Researcher: The target is a thioredoxin family protein from Mycoplasma: MFKQMSWKDAQAVIEKNPADHLLFLNFTTSWCGDCKMMKPIVESVANEYEHNSKITFINIDAEEAKLFREHDNKWKILKVPTMLLLQGSEILERGYEYMPTQILSNWISKKIS

The starting binder is a nanobody, numbered sequentially along its chain: EVQLVESGGGLVQPGGSLTLSCAASGFTSDDNVMAWYRQAPGKKRELVAGIDNDGDAHYMDSVKGRFTISRDNAKNSVYLQMNSLRAEDTAVYYCATLIRRGGEHHLVWGQGTLVTVSS

The predicted pose of the binder on its target:
């Protein structure tokens, strides 16, 4: 299940994340209609892995984080929603806006053996 | 590469129906997601409907029950059946697909097709 975190708390989780542990980050805003449409899709992916200890799912408000449309950082949250897959602290995948369940699940399955 | 060609837009009366088509070409990927976006004058583009390779479809709330997205994988085509059209459905409709570039997935869109709902 997705856990809603402040950016400060999410950053602490990322900093302490073991090198082989996956983080799925979903950046949204409260006004984002596309995020509403994507919600059942990202929740379906999270439910697929709900008993898997190798991955954690985190939702972050991109405006609270001060990352929305900010270019001078590694996160590049240029549109909402933005979905990221991390391993340890490394960004492996980034997707913008509409992302289907199959693509998101494939990101994860390629890394979880 | 990827080319998207929309068709089927036009003028229609409130309560009427219209079918939009989009032909996609230039793909080499197995993961061809298709979506419809629309942009009304003076408004931001909004996601209307999306469909994956397995035919699982998702819709914005205001069009549920009126619009149906479908696809024909053999033709690399996607369709939007629009029923019970309303004035607020007036917009340029864009077909969109995902591409992957440098570890990023983005949507690209075609030129758009105009739908006008007016008496």
């Amino acid at each position: 299940m997705f856990k809603q975190m402040s950016w400060k708390d999410a950053q602490a989780v990322i900093e302490k994340n073991p090198a082989d542990h996956l983080l799925f980050l979903n950046f949204t805003t409260s006004w984002c209609g596309d995020c509403k449409m994507m919600k059942p899709i990202v929740e379906s992916v999270a439910n697929e892995y709900e008993h898997n200890s190798k991955i954690t799912f985190i939702n972050i408000d991109a405006e609270e984080a001060k990352l929305f449309r900010e270019h001078d950082n590694k996160w590049k949250i240029l549109k909402v929603p933005t979905m990221l897959l991390l391993q340890g602290s490394e960004i492996l995948e980034r997707g913008y806006e509409y992302m289907p369940t199959q693509i998101l699940s494939n990101w994860i399955s390629k890394k979880i053996s | 590469e990827v080319q998207l060609v929309e068709s089927g837009g036009g003028l229609v009366q409130p309560g009427g129906s219209l079918t939009l088509s989009c032909a996609a070409s230039g793909f080499t990927s197995d993961d061809n997601v298709m979506a419809w976006y629309r942009q009304a004058p003076g408004k931001k583009r909004e996601l209307v409907a999306g469909i994956d390779n397995d035919g699982d479809a998702h819709y914005m709330d205001s069009v549920k029950g009126r619009f149906t997205i479908s696809r024909d994988n053999a033709k690399n085509s996607v369709y939007l059946q629009m029923n019970s059209l309303r004035a607020e459905d007036t917009a340029v409709y864009y077909c969109a697909t995902l591409i992957r570039r440098g570890g990023e997935h983005h949507l690209v869109w075609g030129q758009g097709t105009l739908v006008t709902v007016s008496s």

Modeller: All structures and binding changes here are computed predictions, not experimental observations.

Researcher: Would Asp52Asn, in CDR2, strengthen the binder's grip on the target?

Modeller: No, it weakens the predicted grip. Asp52 only grazes the target's Tyr98, Pro100 and Gln102. Asparagine removes the charge at similar size, but the variant cannot be placed reliably, so the cause is unclear. The starting design remains the parent, the best so far and the basis for the next swap.

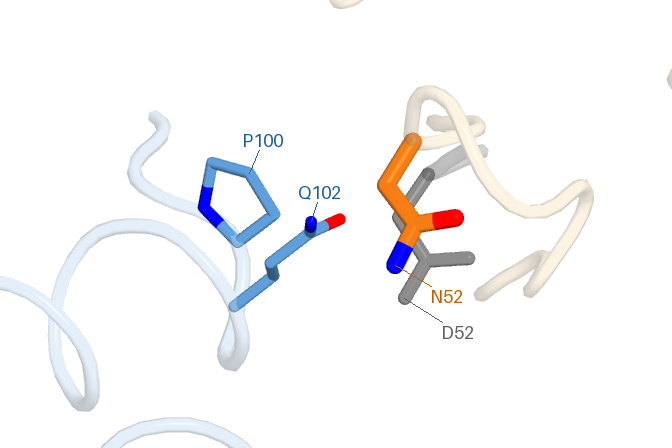
Asp52Asn, with the old side chain gray, the new one orange, and target residues Pro100 and Gln102 blue. Here and below, any dashes link polar atoms that lie close in one sampled model; the text follows the consensus of the predictions, so the two can differ.

Researcher: Claim: a variant with Val33Thr in CDR1 and Gly103Arg in CDR3 binds about as well as the parent. True or false?

Modeller: False; it is predicted to bind better. Thr33 rests against the target's Tyr98 and Pro100, as valine does. Arg103 keeps glycine's backbone pairing with target Arg94, and adds a salt bridge to Glu90, a hydrogen bond to Ile91's backbone and contact with Leu92. The binder's His105 gains hydrogen bonds to target Glu93 and Trp107 while leaving Ile103. This step cannot separate the swaps, and both enter the parent.

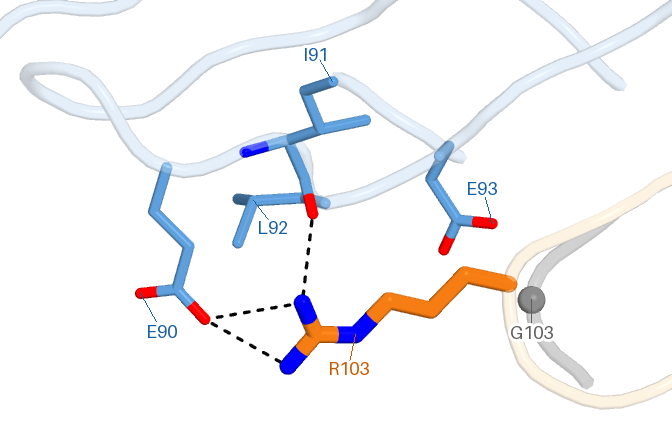
Gly103Arg beside target Glu90, Ile91, Leu92 and Glu93.

Researcher: How does binding shift, if at all, with Asp52Thr in CDR2 plus His105Tyr in CDR3?

Modeller: It shifts sharply downward in the prediction. Thr52 meets target Pro100, but the binder's Ile51 loses its backbone hydrogen bond to target Tyr98. Tyr105 lies against the target's Met99, Ile103 and Trp107, yet lacks histidine's hydrogen bonds to Glu93 and Trp107 and its backbone pairing with Tyr96. Those polar losses may matter, though either swap could be responsible.

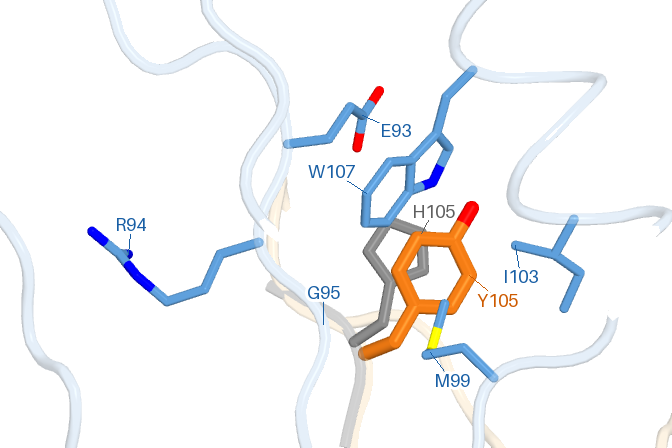
His105Tyr among target Glu93, Arg94, Met99, Ile103 and Trp107.

Researcher: Tell me whether His105Leu alone leaves binding better or worse than the parent's.

Modeller: Far worse, as modelled, and with no trustworthy bound arrangement. Leucine's side chain cannot hydrogen-bond to target Glu93 or Trp107. Taken with the tyrosine variant, this suggests the site prefers a compact ring that both packs and forms polar bonds.

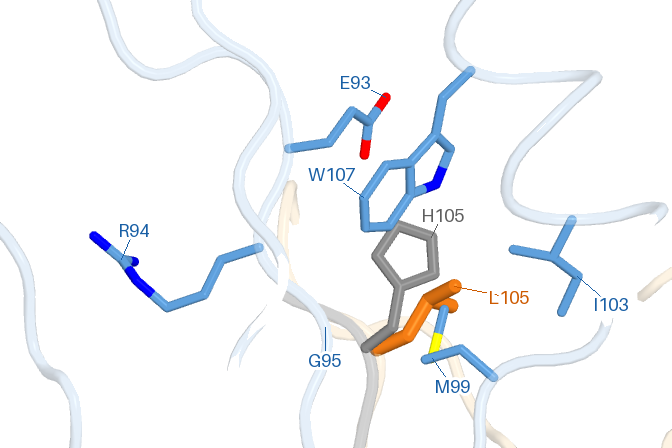
His105Leu with target Glu93, Met99, Ile103 and Trp107.

Researcher: Is the binder improved by Tyr59Trp, in CDR2?

Modeller: It appears not; predicted binding worsens. Either ring only brushes target Met37, but the binder's Ile51 loses its backbone bond to target Tyr98. The larger ring may disturb how CDR2 sits.

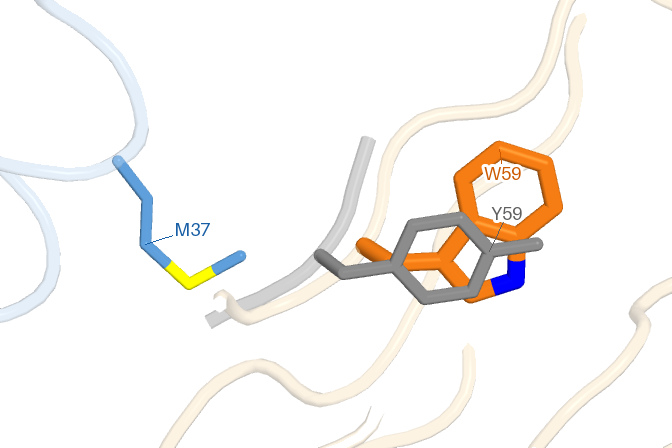
Tyr59Trp near target Met37.

Researcher: Would Ala35Arg in CDR1 with Asn53Arg in CDR2 strengthen the grip?

Modeller: No, the modelled grip is much weaker. In the parent, Ala35 just reaches target Tyr98, and Asn53 skims target Gln102. Long, charged side chains may not fit here, but the variant's placement is too uncertain to show that, and neither swap can be singled out.

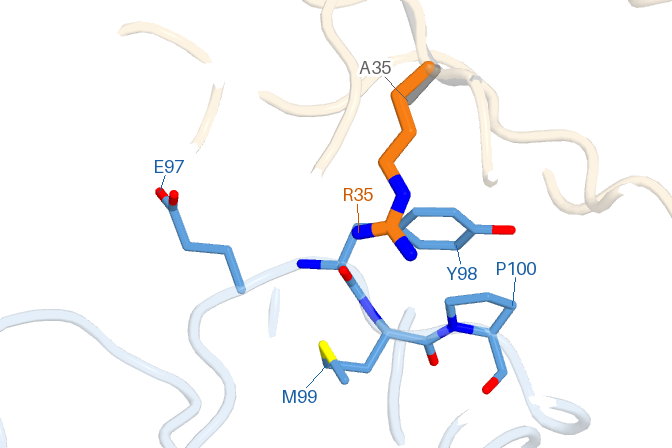
Ala35Arg, with the variant laid onto the parent's pose, beside target Glu97, Tyr98, Met99 and Pro100.

Researcher: Claim: Asp52Thr with His58Tyr, both in CDR2, leaves binding about equal to the parent's. True or false?

Modeller: False; the variant is predicted to bind worse. Tyr58 keeps histidine's contact with target Ile41, Thr52 settles against target Pro100, and the binder's Met60 reaches target Met37. However, Ile51 again loses its backbone bond to target Tyr98. The added packing apparently does not cover the cost of this pair.

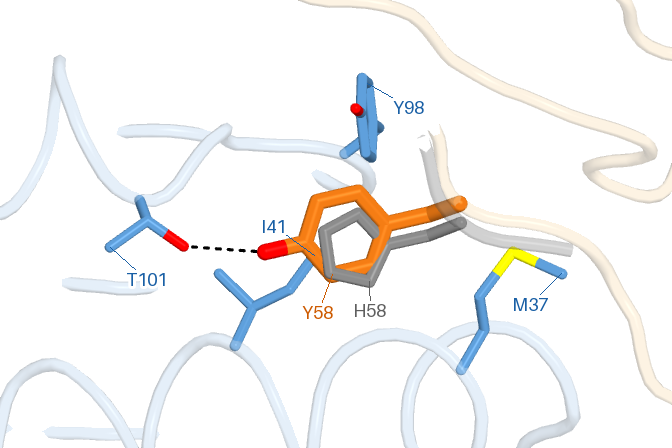
His58Tyr with target Met37, Ile41, Tyr98 and Thr101.

Researcher: Can you tell me how binding shifts, if at all, with His106Leu in CDR3?

Modeller: It shows no real shift in the prediction. His106 leans on target Tyr96, whereas leucine hardly reaches it. The binder's framework Lys44 also ceases to sit near the like-charged target Arg69. These effects may cancel, or both may be minor. The parent keeps histidine.

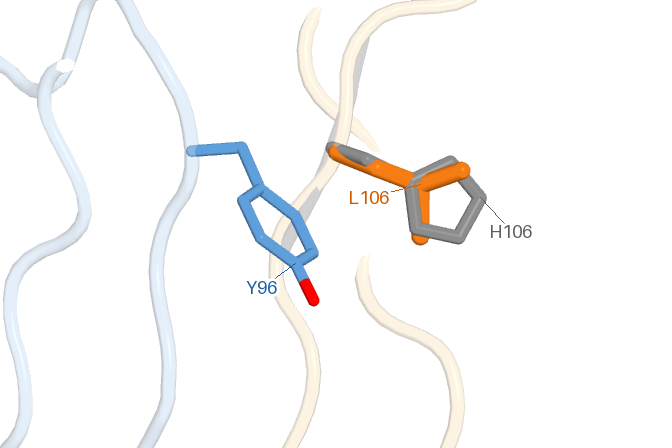
His106Leu next to target Tyr96.

Researcher: Tell me whether Tyr59Arg in CDR2 plus Glu104Tyr in CDR3 binds better or worse than the parent.

Modeller: Much worse, by prediction. The parent's Glu104 lies along target Arg94 and forms a salt bridge that tyrosine cannot supply, while Tyr59 has only marginal contact with target Met37. No dependable structure emerges for the variant, so each swap's share is unknown.

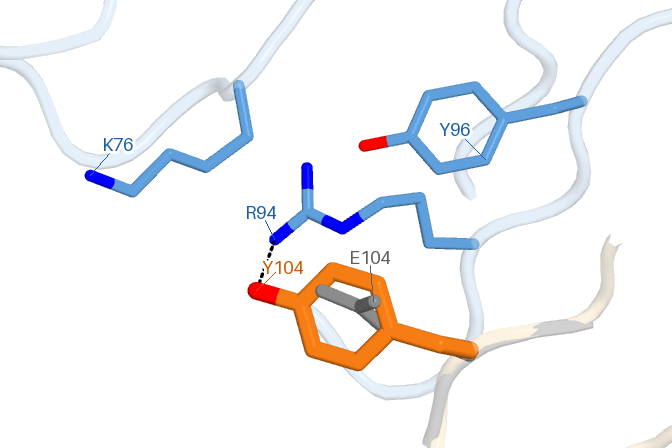
Glu104Tyr with target Lys76, Arg94 and Tyr96.

Researcher: Is the binder improved by Arg100Tyr, in CDR3?

Modeller: It appears not; computed binding worsens greatly. Arg100 forms a salt bridge with target Glu93, despite the target's positive Lys110 nearby. Tyrosine offers Glu93 only a neutral hydrogen bond, and the binder's His105 loses its bonds to target Glu93 and Trp107. New packing, of Leu98 against target Pro100 and His105 against target Ile103, does not compensate. Arginine probably supports a polar network around Glu93.

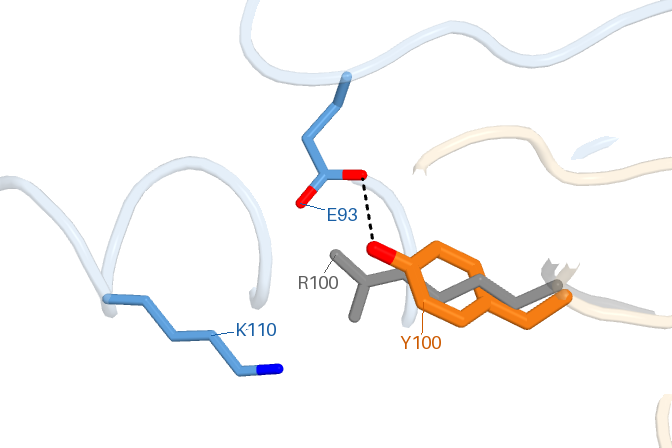
Arg100Tyr with target Glu93 and Lys110.

Researcher: Would Ile51Leu and Tyr59Ser together, in CDR2, strengthen the grip?

Modeller: No, they are expected to weaken it. Leu51 lacks isoleucine's backbone bond to target Tyr98 and scarcely meets that residue, while Ser59, like tyrosine, stays at the fringe of target Met37. Losing a backbone bond suggests a shifted loop, which either swap might cause.

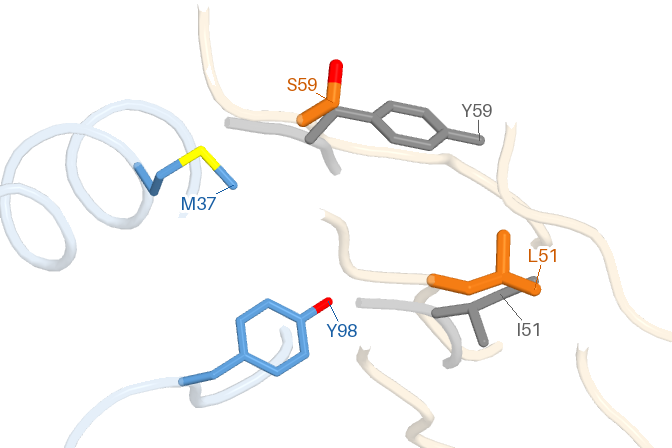
Ile51Leu and Tyr59Ser with target Met37 and Tyr98.

Researcher: Claim: the Asp52Pro variant and the parent bind about equally. True or false?

Modeller: False; the variant's predicted binding is better, and it becomes the parent. Proline nestles against target Pro100, which aspartate only grazes. The binder's Glu104 gains contact with target Tyr96, and Lys44 is no longer near target Arg69. A compact, rigid ring plausibly suits this nonpolar spot. Backbone bonds from Leu47 to target Asp34 and from Ile51 to target Tyr98 disappear, so the Ile51 bond is dispensable here and may not explain the earlier setbacks.

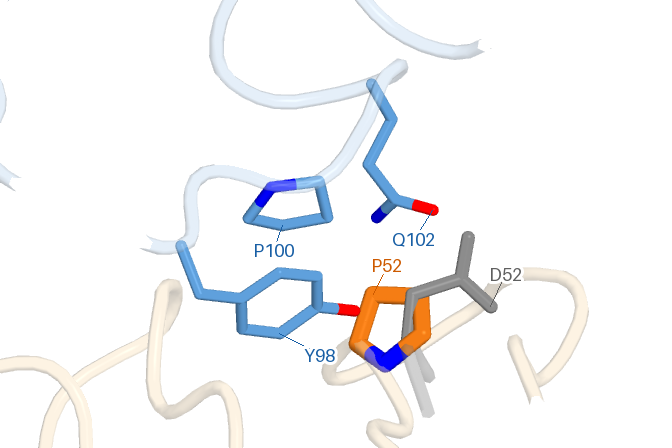
Asp52Pro beside target Tyr98, Pro100 and Gln102.

Researcher: How does binding shift, if at all, with His58Pro in the same loop?

Modeller: It shifts strongly upward in the model, and this swap joins the parent. Pro58 keeps the contact with target Ile41 and adds target Tyr98, while the binder's framework Leu47 regains its backbone bond to target Asp34. Proline may fit this hydrophobic patch more closely than a larger aromatic ring, and may also steady the backbone.

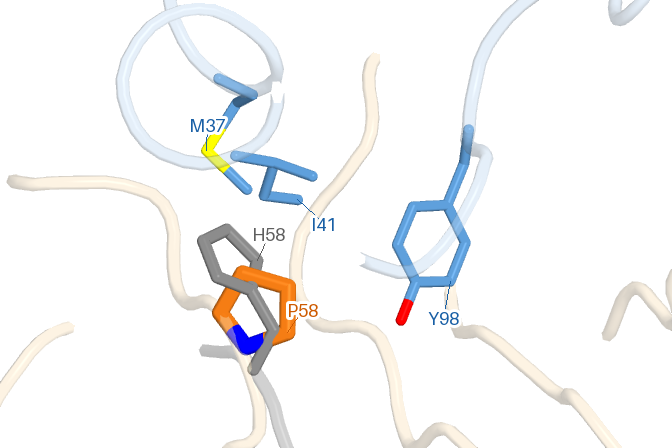
His58Pro with target Met37, Ile41 and Tyr98.

Researcher: Tell me whether Leu98Tyr, in the binder's CDR3, leaves binding better or worse.

Modeller: Far worse, as predicted. Tyrosine keeps leucine's contact with target Met99 and also reaches Ile103, while the binder's Glu104 trades contact with target Tyr96 for a salt bridge to Arg94. These contacts do not explain so large a drop, though a bulkier, more polar side chain may sit poorly here.

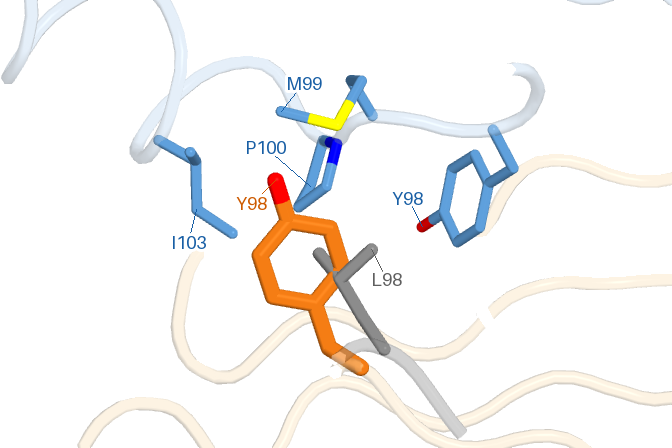
The binder's Leu98Tyr with target Tyr98, Met99, Pro100 and Ile103.

Researcher: Is the binder improved by Thr33Leu in CDR1 with Arg103Phe in CDR3?

Modeller: It appears not; modelled binding falls steeply. Leu33 retains contact with target Tyr98 and Pro100. Phe103 spreads along the target strand from Ile91 to Arg94 and keeps the backbone pairing, but gives up the Glu90 salt bridge and Ile91 hydrogen bond. The binder's Glu104 makes the same trade as in the previous step. Either bulk at 33 or lost polarity at 103 could be the cause.

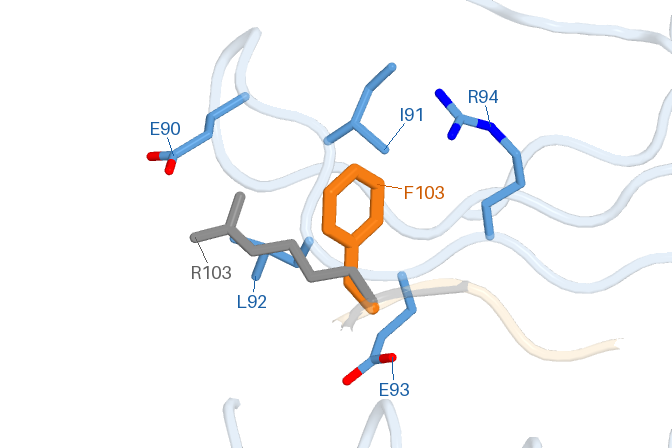
Arg103Phe along target Glu90, Ile91, Leu92, Glu93 and Arg94.

Researcher: Would Pro52Leu, in CDR2, strengthen the grip?

Modeller: No, it greatly weakens the predicted grip. Leucine extends beyond target Pro100 to Gln102 and Ile103, and the binder's Glu104 again switches from target Tyr96 to Arg94. Touching more of the target does not help, which suggests that proline's shape or rigidity is what counts.

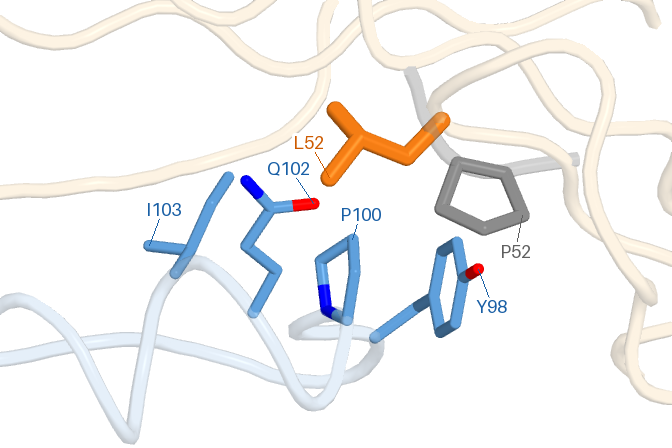
Pro52Leu with target Tyr98, Pro100, Gln102 and Ile103.

Researcher: Claim: Tyr59Lys, in CDR2, binds about as well as the parent. True or false?

Modeller: False; it is computed to bind far worse. Tyrosine's faint touch on target Met37 gives way to no lasting contact, and neighbouring Pro58 loses target Tyr98. The binder's Asp54 gains a hydrogen bond to target Gln102, and Glu104 repeats its switch. Since every variant replacing Tyr59 fares worse, it may help by holding the loop in shape.

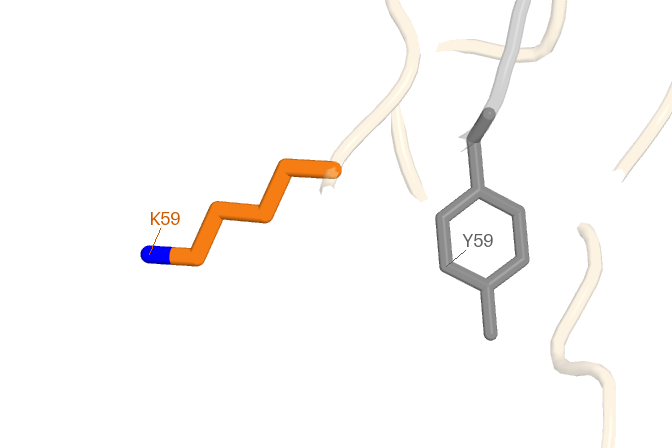
Tyr59Lys, with the parent laid onto the new pose and no target residue close enough to draw.

Researcher: Can you tell me how binding shifts, if at all, with Arg103Asn in CDR3?

Modeller: It stays about level in the prediction, so the parent keeps arginine. Asparagine loses the salt bridge to target Glu90, but retains the Leu92 contact and Arg94 backbone pairing, and hydrogen-bonds to the backbone of Leu92 instead of Ile91. A polar link to this strand seems to suffice without a positive charge.

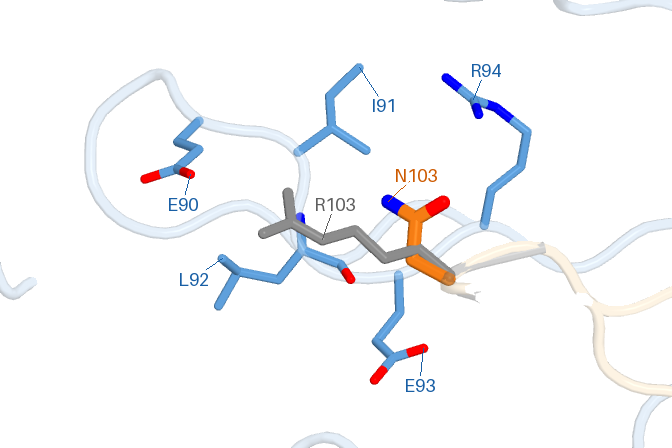
Arg103Asn along target Glu90, Ile91, Leu92, Glu93 and Arg94.

Researcher: Which design is best overall?

Modeller: The one carrying Val33Thr, Asp52Pro, His58Pro and Gly103Arg. Its interface is confidently modelled, and it is predicted to bind far better than the start: EVQLVESGGGLVQPGGSLTLSCAASGFTSDDNTMAWYRQAPGKKRELVAGIPNDGDAPYMDSVKGRFTISRDNAKNSVYLQMNSLRAEDTAVYYCATLIRRGREHHLVWGQGTLVTVSS

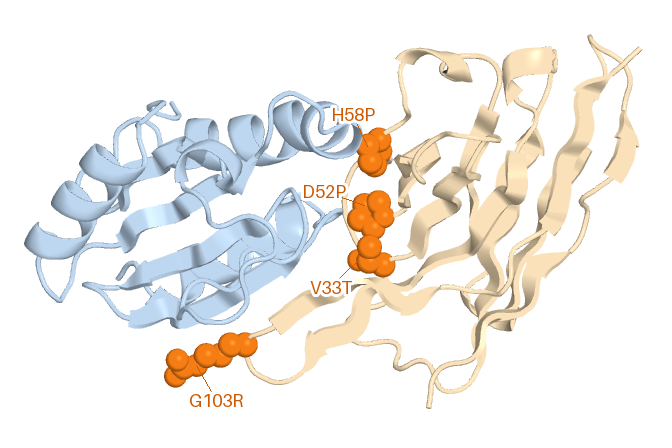
The whole final complex, with the target pale blue, the binder pale orange and side chains that differ from the start as orange spheres.

Researcher: What does this target want from a binder?

Modeller: The predictions favor a CDR3 that pairs its backbone with the target strand at Arg94 and Tyr96. In that loop they favor Arg100 and His105 engaging target Glu93, with the histidine also meeting Trp107, and Leu98 against target Met99. Binder position 103 accepts a hydrogen-bonding arginine or asparagine, and 106 tolerates leucine.

They also favor compact side chains against the target's Ile41, Tyr98 and Pro100, especially prolines at binder positions 52 and 58, alongside Thr33 and Ala35, with Tyr59 retained. The framework contributes too, with Leu47 and Met60 against target Met37, and Asp61 forming a salt bridge with target Lys36.

They disfavor replacing the binder's Arg100, His105 or Tyr59, and adding bulk at 52 or 98, even when the larger side chain reaches more of the target.